# Side-chain changes in a minibinder against a Lactococcus DNA repair methyltransferase

Target sequence: MKEKFKLSVERDVGGKIIEVFFDDEHEVVSYEQLSALTEKLKDSVSTDETDDADFRLTFGTEFQQKVWLELPKIPAGTTITYQEMAERVGSKGAQQAVGQALARNPLPVILPCHRVTRKDGTLGGFMGKNNRQDIKASILEYEKSLIKSY

Starting binder sequence: SLEEEIVEELMEKFRRSADKYSYNLNEEELEDAFYELVAYNEEYRDYGEENDDDEFFKRLKEEFLREVREYLRQ

Structure prediction before any mutation:
Amino acid sequence: MKEKFKLSVERDVGGKIIEVFFDDEHEVVSYEQLSALTEKLKDSVSTDETDDADFRLTFGTEFQQKVWLELPKIPAGTTITYQEMAERVGSKGAQQAVGQALARNPLPVILPCHRVTRKDGTLGGFMGKNNRQDIKASILEYEKSLIKSY
Amino acid sequence: SLEEEIVEELMEKFRRSADKYSYNLNEEELEDAFYELVAYNEEYRDYGEENDDDEFFKRLKEEFLREVREYLRQ
């Protein structure tokens, strides 16, 4: 069986993952390794508890950070709309700004921007200007295969 | 026009917060500023399925960025 997608990461000197790639040209990881980090973030009340202040102070606007911190709360195997994300972060109607925040996501899969889709059922964008809807679909399909509808 | 009115209001808000932005903003930072202003201004956010929102919003962004670049050049 061919893998549907490849995952690799870059780490800082302290061992924290600072970038996720969809290739095998960096440190190769599994989806399960990254999704375990998503589940840790889902259980954390805020990033203040993780003491990751440099990440927050040096990257992303206030709105972008609100969107990114909301992403782990979307269960694997499910999706929400851009409109629903905008409502969750307190900016009803800001669907276009949500799209930009997702395009600027520094840690895809860990911050599961692929779980946000358009209201009409189409996927929307993925990976900003590269727009890899095929990878987005593959991740969503894989997550649904892990979650049984019962 | 509605586009001109929205851009003028966004420019007014940008000018009021200009001390938060360096005059050396790159293109990504300019785009981020646009989306931040839109995200926190309810009257300009709701371009969902019911209008030609992708093209309208693209024009809005392009017009705003053109005006910001002019402002920063001064």

The target was the methylated-DNA--[protein]-cysteine S-methyltransferase of Lactococcus, possibly a single domain of it, and the binder was a 74-residue helical miniprotein. All structures and effects here were computed, by predicting each complex and comparing the interfaces, and none was measured.

The site spanned three neighbouring patches of the target: T61 with the helical residues E62, F63, Q64 and K66; a loop running from G90 to A94; and the following helix, which presented Q96, A97, Q100 and R104.

In the starting model, binder helix 2 made most of the contacts. Its E28 lay against target R104, while D32 formed a salt bridge with R104 and a hydrogen bond to Q64. Binder Y35 covered target Q96, A97 and Q100, and binder E36, A39 and Y40 gathered around target F63. From helix 3, binder R45 reached the target loop. From helix 4, binder D54 and F57 met target Q96.

Each trial made one substitution in the reference, meaning the best design up to that point.

## Trial 1: E28→R

The E28→R variant, assessed against the target, showed a predicted gain in affinity. Binder E28, on helix 2, had packed against target R104, and the arginine did the same while bringing a positive charge close to another. Arginines can stack through their flat guanidinium groups, but the contacts alone did not explain why this pairing was preferred. R28 was carried forward into the reference.

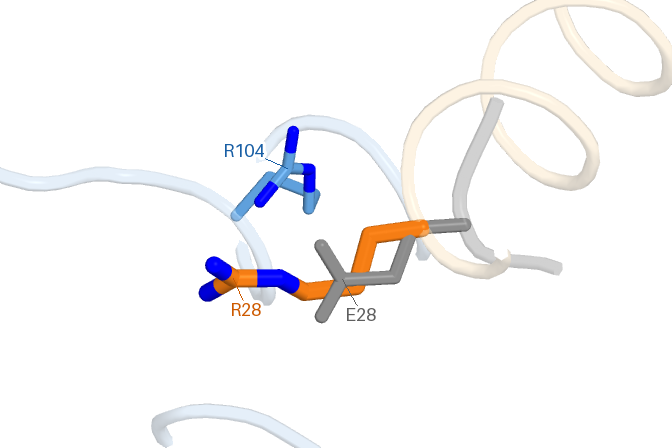
E28→R beside target R104, with the old side chain in gray, the new one in orange and target residues in blue. The close-ups each come from a single predicted structure, whose polar contacts are dashed; some don't hold up in repeat predictions, and the text doesn't count them.

## Trial 2: E49→R

The computed verdict on E49→R was detrimental. Binder E49, on helix 3, had made a backbone hydrogen bond to target Q96, and with arginine the binder could no longer be placed reliably. A backbone bond does not call for a particular side chain, so the charge reversal near target K92 and R118 may have been the cause. E49 was kept.

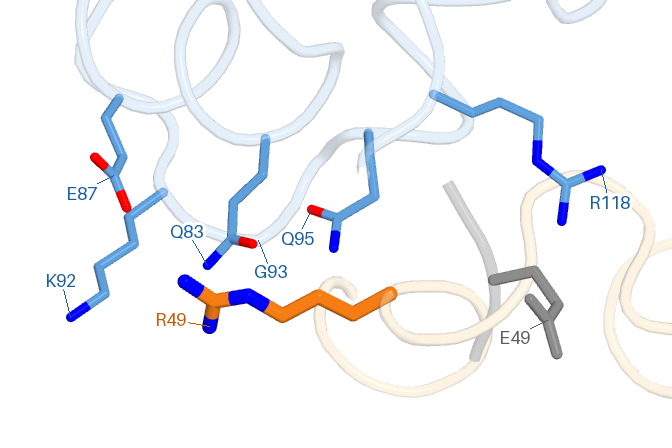
E49→R overlaid on the reference pose, with target Q83, E87, K92, G93, Q95 and R118.

## Trial 3: Y44→D

Introduced into the reference, Y44→D severely impaired predicted binding. Binder Y44, on helix 3, had no consistent contact with the target, yet the aspartate variant had no dependable binding pose. No lost contact accounted for this. The ring may have supported the binder's own fold, a job poorly suited to a short, charged residue that is also a weak helix former.

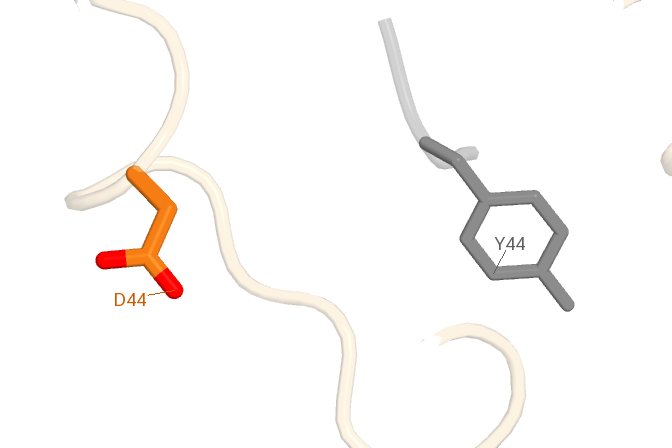
Y44→D overlaid on the reference pose, with no target residue near enough to be drawn.

## Trial 4: F57→N

Against the reference, F57→N lost heavily on predicted affinity. Binder F57, on helix 4, had packed against target Q96, and with asparagine the model did not settle on a complex. A phenyl ring offers a broad surface for a glutamine to lie on and can also brace neighbouring helices. The small polar amide probably served neither purpose.

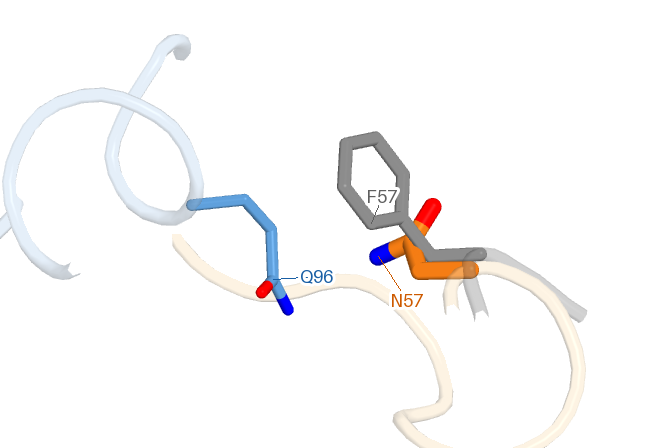
F57→N overlaid on the reference pose, with target Q96.

## Trial 5: R45→M

Modelled binding to the target was weakened under R45→M. In the reference, binder R45 on helix 3 lay along target S91, K92 and G93. Methionine packed on G93 and A94 instead, giving up the earlier part of the loop. It retained a long, flexible chain but lacked arginine's hydrogen-bond donors, which plausibly suit a loop with exposed backbone carbonyls.

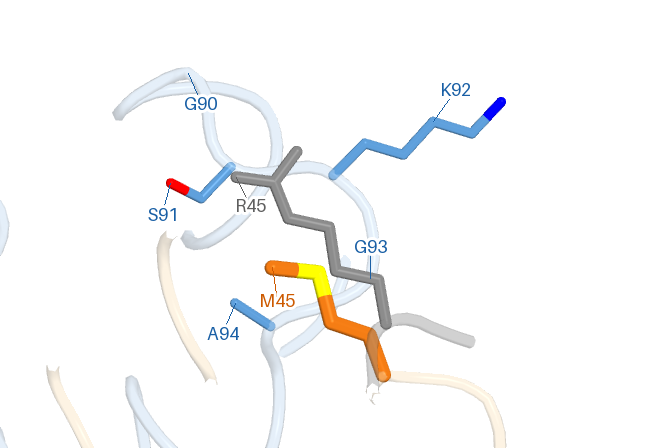
R45→M beside the target loop from G90 to A94.

## Trial 6: A39→E

Variant A39→E came out with a large loss in predicted affinity. Binder A39, on helix 2, had packed on target F63 and made a backbone hydrogen bond to S91. With glutamate, the placement of the binder became uncertain. The alanine sat very close to the target, so a longer, charged side chain probably had too little room and too little access to water.

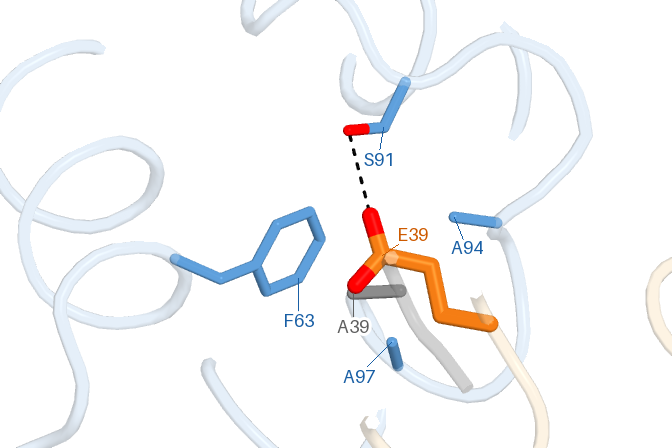
A39→E among target F63, S91, A94 and A97.

## Trial 7: R28→P

The prediction judged R28→P strongly detrimental. The arginine's packing on target R104 was given up, and no credible pose emerged. Proline lacks a backbone amide hydrogen and has little reach, so it may have both disturbed binder helix 2 and fallen short of R104. Glutamate and arginine, though opposite in charge, had each been long enough to make that contact.

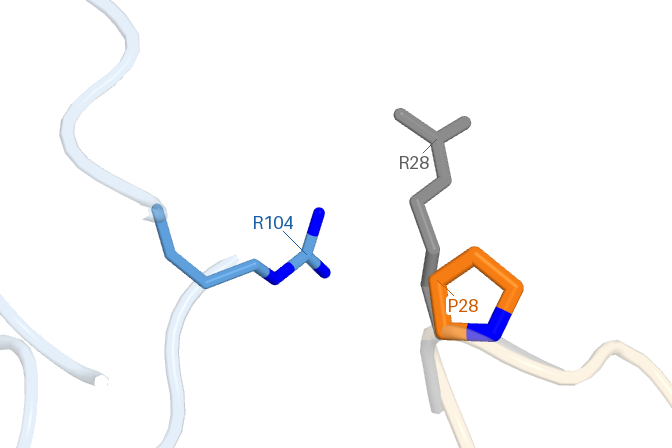
R28→P overlaid on the reference pose, with target R104.

## Trial 8: Y35→A

Swapped into the reference, Y35→A sharply reduced expected binding. Binder Y35, in the middle of helix 2, had spread across target Q96, A97 and Q100, and the alanine variant had no well-defined position on the target. This reference apparently depended on the ring to cover that face of the target helix. The tyrosine stayed.

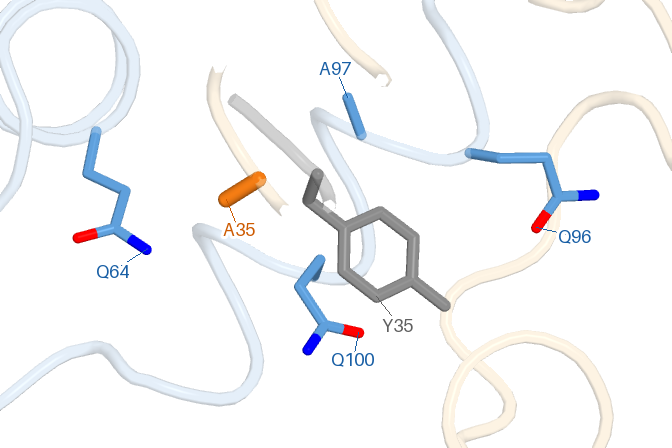
Y35→A facing target Q64, Q96, A97 and Q100.

## Trial 9: R45→N

Compared with the reference, R45→N fell far behind on computed affinity. The packing of binder R45 along target S91, K92 and G93 gave way to an unresolved binding mode. Asparagine can donate hydrogen bonds, but it is much shorter and uncharged. Taken with methionine, this suggested that neither length nor polarity was sufficient alone.

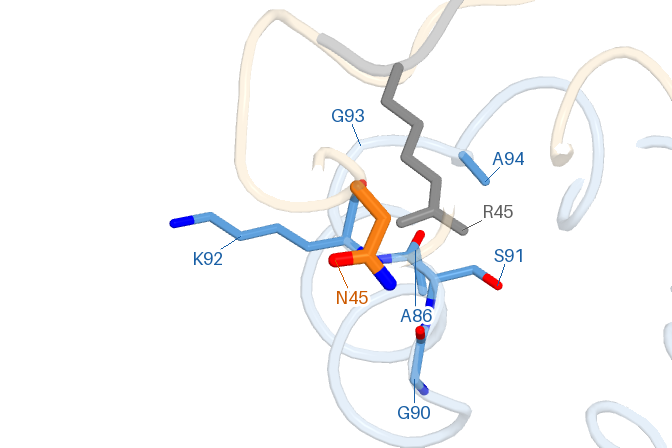
R45→N overlaid on the reference pose, with target A86 and the loop from G90 to A94.

## Trial 10: D54→E

Predicted binding was greatly improved under D54→E. In the reference, binder D54 on helix 4 only grazed target Q96. Glutamate, one methylene longer, formed a salt bridge with target R118, and the binder shifted its pose. Binder E36 gained packing on target T61 as D32 lost it, binder Y44 came to rest on target A94, and binder R45 made a hydrogen bond to the backbone of target G90.

The extra reach probably helped, as may glutamate's greater preference for helices, though the salt bridge could not be separated from the wider rearrangement. E54 joined R28 in the reference.

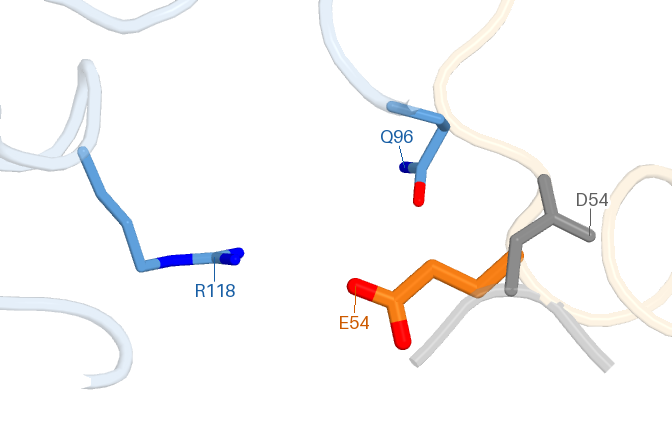
D54→E with target Q96 and R118.

## Trial 11: R45→Y

Evaluated against the target, R45→Y gave a steep drop in predicted affinity. Binder R45 now bonded to the backbone of target G90 and packed on S91, G93 and A94. Tyrosine packed on K92, G93 and A94 without the hydrogen bond.

Other helix 3 contacts went too: binder Y44 left target A94, G48 lost its backbone bond to target Q95, and E49 came away from target K92. The rigid ring seemed to fit the loop at its neighbours' expense.

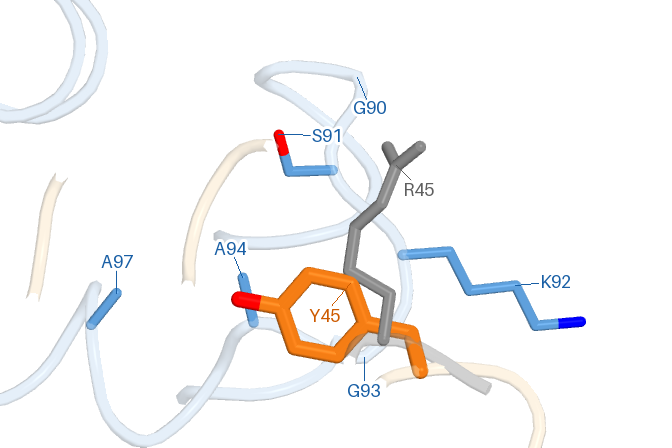
R45→Y against the target loop from G90 to A94, with A97.

## Trial 12: R45→V

The R45→V variant was computed to be detrimental. Valine only brushed target S91 through A94 and made no bond to G90. Binder Y44 again lost target A94, and new packing of binder E36 on target E62 and F63 did not make up the difference.

The penalty was smaller than for tyrosine, perhaps because a small side chain disturbed its neighbours less. None of the replacements combined arginine's reach, flexibility and charged donor group, and R45 was retained.

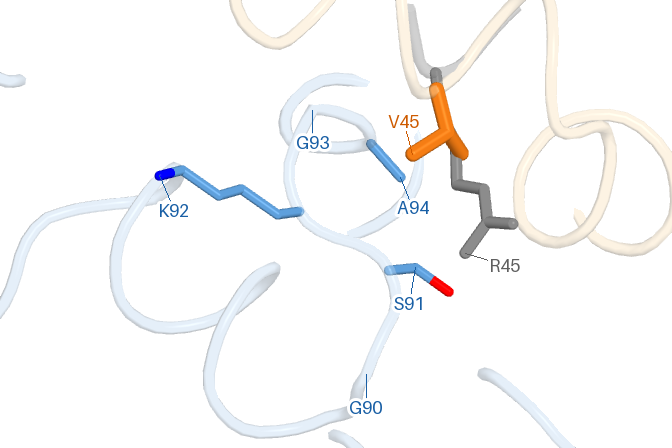
R45→V next to target G90, S91, K92, G93 and A94.

## Trial 13: E36→Y

Placed in the reference, E36→Y badly impaired modelled binding. Binder E36, on helix 2, had packed on target T61 and hydrogen-bonded to both T61 and the backbone of F63, despite the nearby negative charge of target E62. Tyrosine removed that like-charge pairing but left the pose in doubt. A carboxylate is a good acceptor for backbone amides at the start of a helix, and a bulky phenol probably could not take its place.

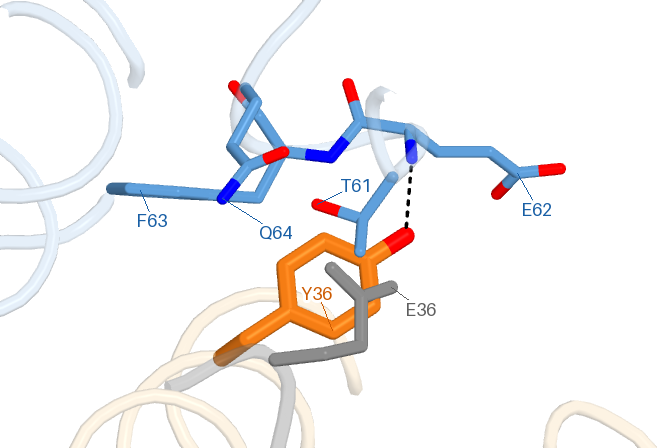
E36→Y beside target T61, E62, F63 and Q64.

## Trial 14: E31→Y

E31→Y trailed the reference by a wide margin in predicted affinity. Binder E31, on helix 2, had made only marginal contact with target Q100, yet the tyrosine variant could not be docked with any certainty. So light a contact did not explain the size of the loss. Crowding by the ring, or removal of a negative charge near target R104, may have contributed.

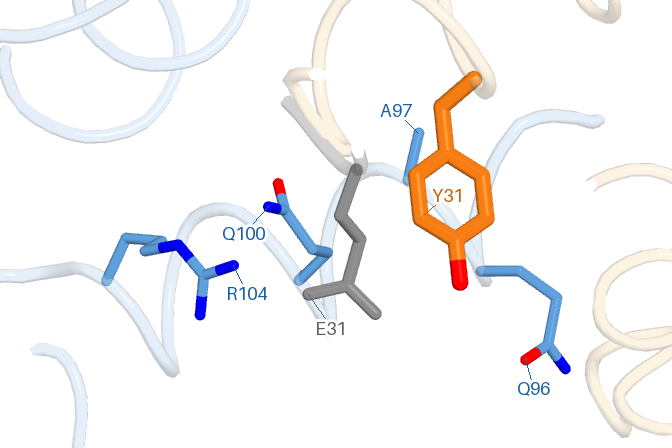
E31→Y overlaid on the reference pose, with target Q96, A97, Q100 and R104.

## Trial 15: Y35→A

Variant Y35→A, now made in the reference carrying E54, gave a predicted gain in affinity. Binder Y35 had covered target Q96, A97 and Q100, whereas alanine packed on Q100 alone. Around it, binder E31 gained a backbone hydrogen bond to target Q100, D32 gained packing on target Q64, and E36 bonded to the backbone of target E62. In exchange, binder D32 lost its bond to Q100, E36 lost its bond to T61, and R45 no longer packed on A94.

The same substitution had been very costly in trial 8, and the two references differed only by D54→E. In the shifted pose the ring was apparently dispensable, and removing it may have let helix 2 settle more closely. A35 was carried forward.

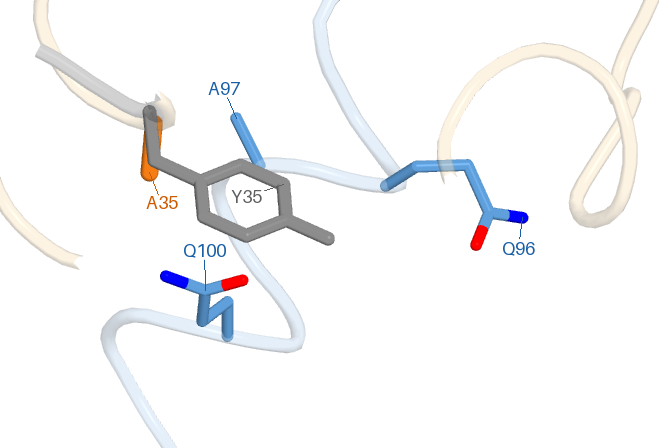
Y35→A opposite target Q96, A97 and Q100.

## Trial 16: A39→E

Retested in the new reference, A39→E was again predicted to be highly detrimental. Binder A39 still packed on target F63 and made its backbone bond to S91, and glutamate once more left the complex without a trustworthy arrangement. Neither the shifted pose nor the removal of the nearby tyrosine appeared to have made room for a long acidic side chain.

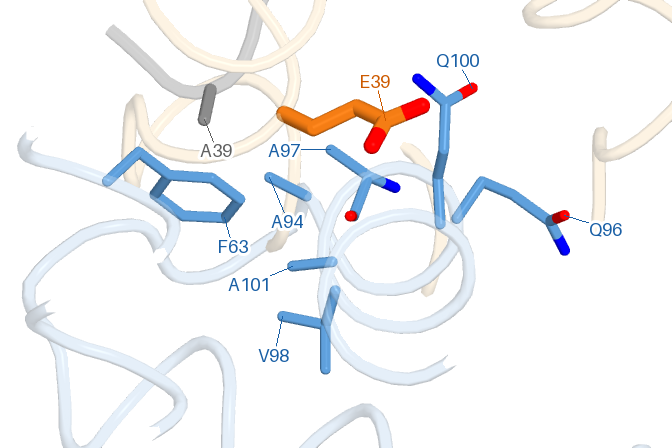
A39→E overlaid on the reference pose, with target F63, A94, Q96, A97, V98, Q100 and A101.

## Trial 17: K61→L

With K61→L in the reference, expected binding fell markedly. Binder K61, on helix 4, had hydrogen-bonded to target Q100, while leucine, shorter and without a polar tip, held no lasting contact. Binder Y40 also lost its bonds to target E62 and the F63 backbone, and binder Y44 lost its packing on target A94. These distant losses suggested that the lysine helped to set the orientation of the whole binder.

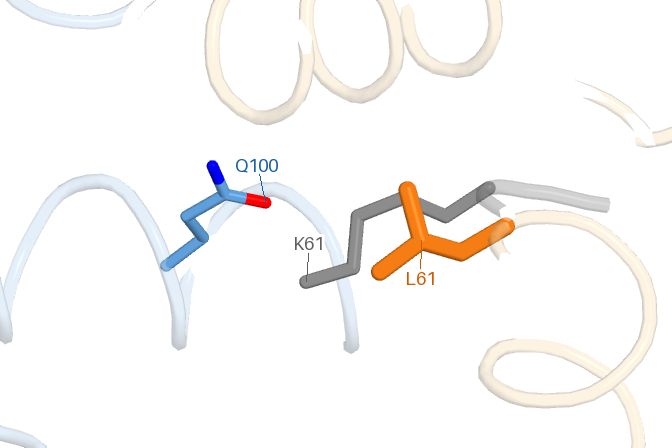
K61→L near target Q100.

## The resulting design

The best design overall was that of trial 15, carrying E28→R, Y35→A and D54→E. Its predicted binding was far better than that of the starting design, and its interface was modelled with confidence.

Final binder sequence: SLEEEIVEELMEKFRRSADKYSYNLNERELEDAFAELVAYNEEYRDYGEENDDEEFFKRLKEEFLREVREYLRQ

In this model, binder E31 and D32 both formed salt bridges with target R104. Binder F57 packed on target Q96, A97 and Q100, the residues that Y35 had once covered. Binder D52, in the loop before helix 4, hydrogen-bonded to target Q83, Q95 and Q96. Binder E54 packed on target Q96, and its salt bridge to R118 was no longer seen, so that bond may not have been the lasting source of its benefit.

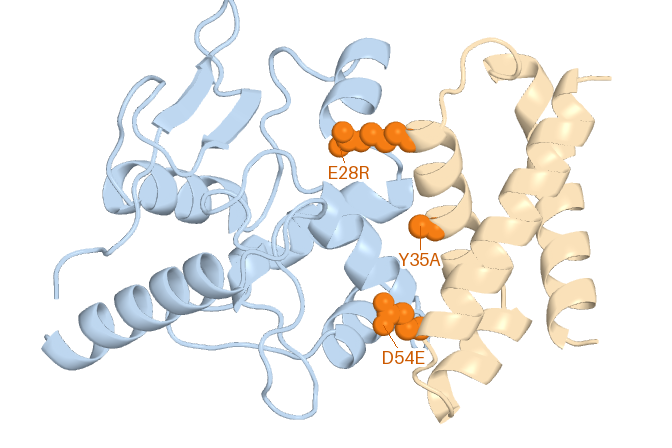
The whole final complex, with the target in pale blue, the binder in pale orange and the side chains that differ from the start as orange spheres.

## What the predictions favor for this target

Along the target helix from Q96 to R104, the predictions favor an aromatic residue at binder position 57, a long hydrogen-bond donor such as lysine at 61, and glutamate over aspartate at 54. Near target R104 they favor arginine at binder 28, alongside acidic residues at 31 and 32, although 32 was never varied. Alanine at binder 35 is favored only with E54 present, since with D54 the tyrosine was much preferred.

Around target T61 to F63, they favor a carboxylate at binder 36 to accept hydrogen bonds and a small side chain at 39. At the target's G90 to A94 loop, they favor arginine at binder 45 over every alternative tried, with tyrosine kept at 44 and glutamate at 49.

The changes to avoid in the binder, on these predictions, are proline at 28, tyrosine at 31 or 36, glutamate at 39, a positive charge at 49, small polar replacements for the rings at 44 and 57, and a nonpolar residue such as leucine at 61. Positions with little visible contact could still be sensitive, and a substitution rejected in one pose could merit another trial once the pose had moved.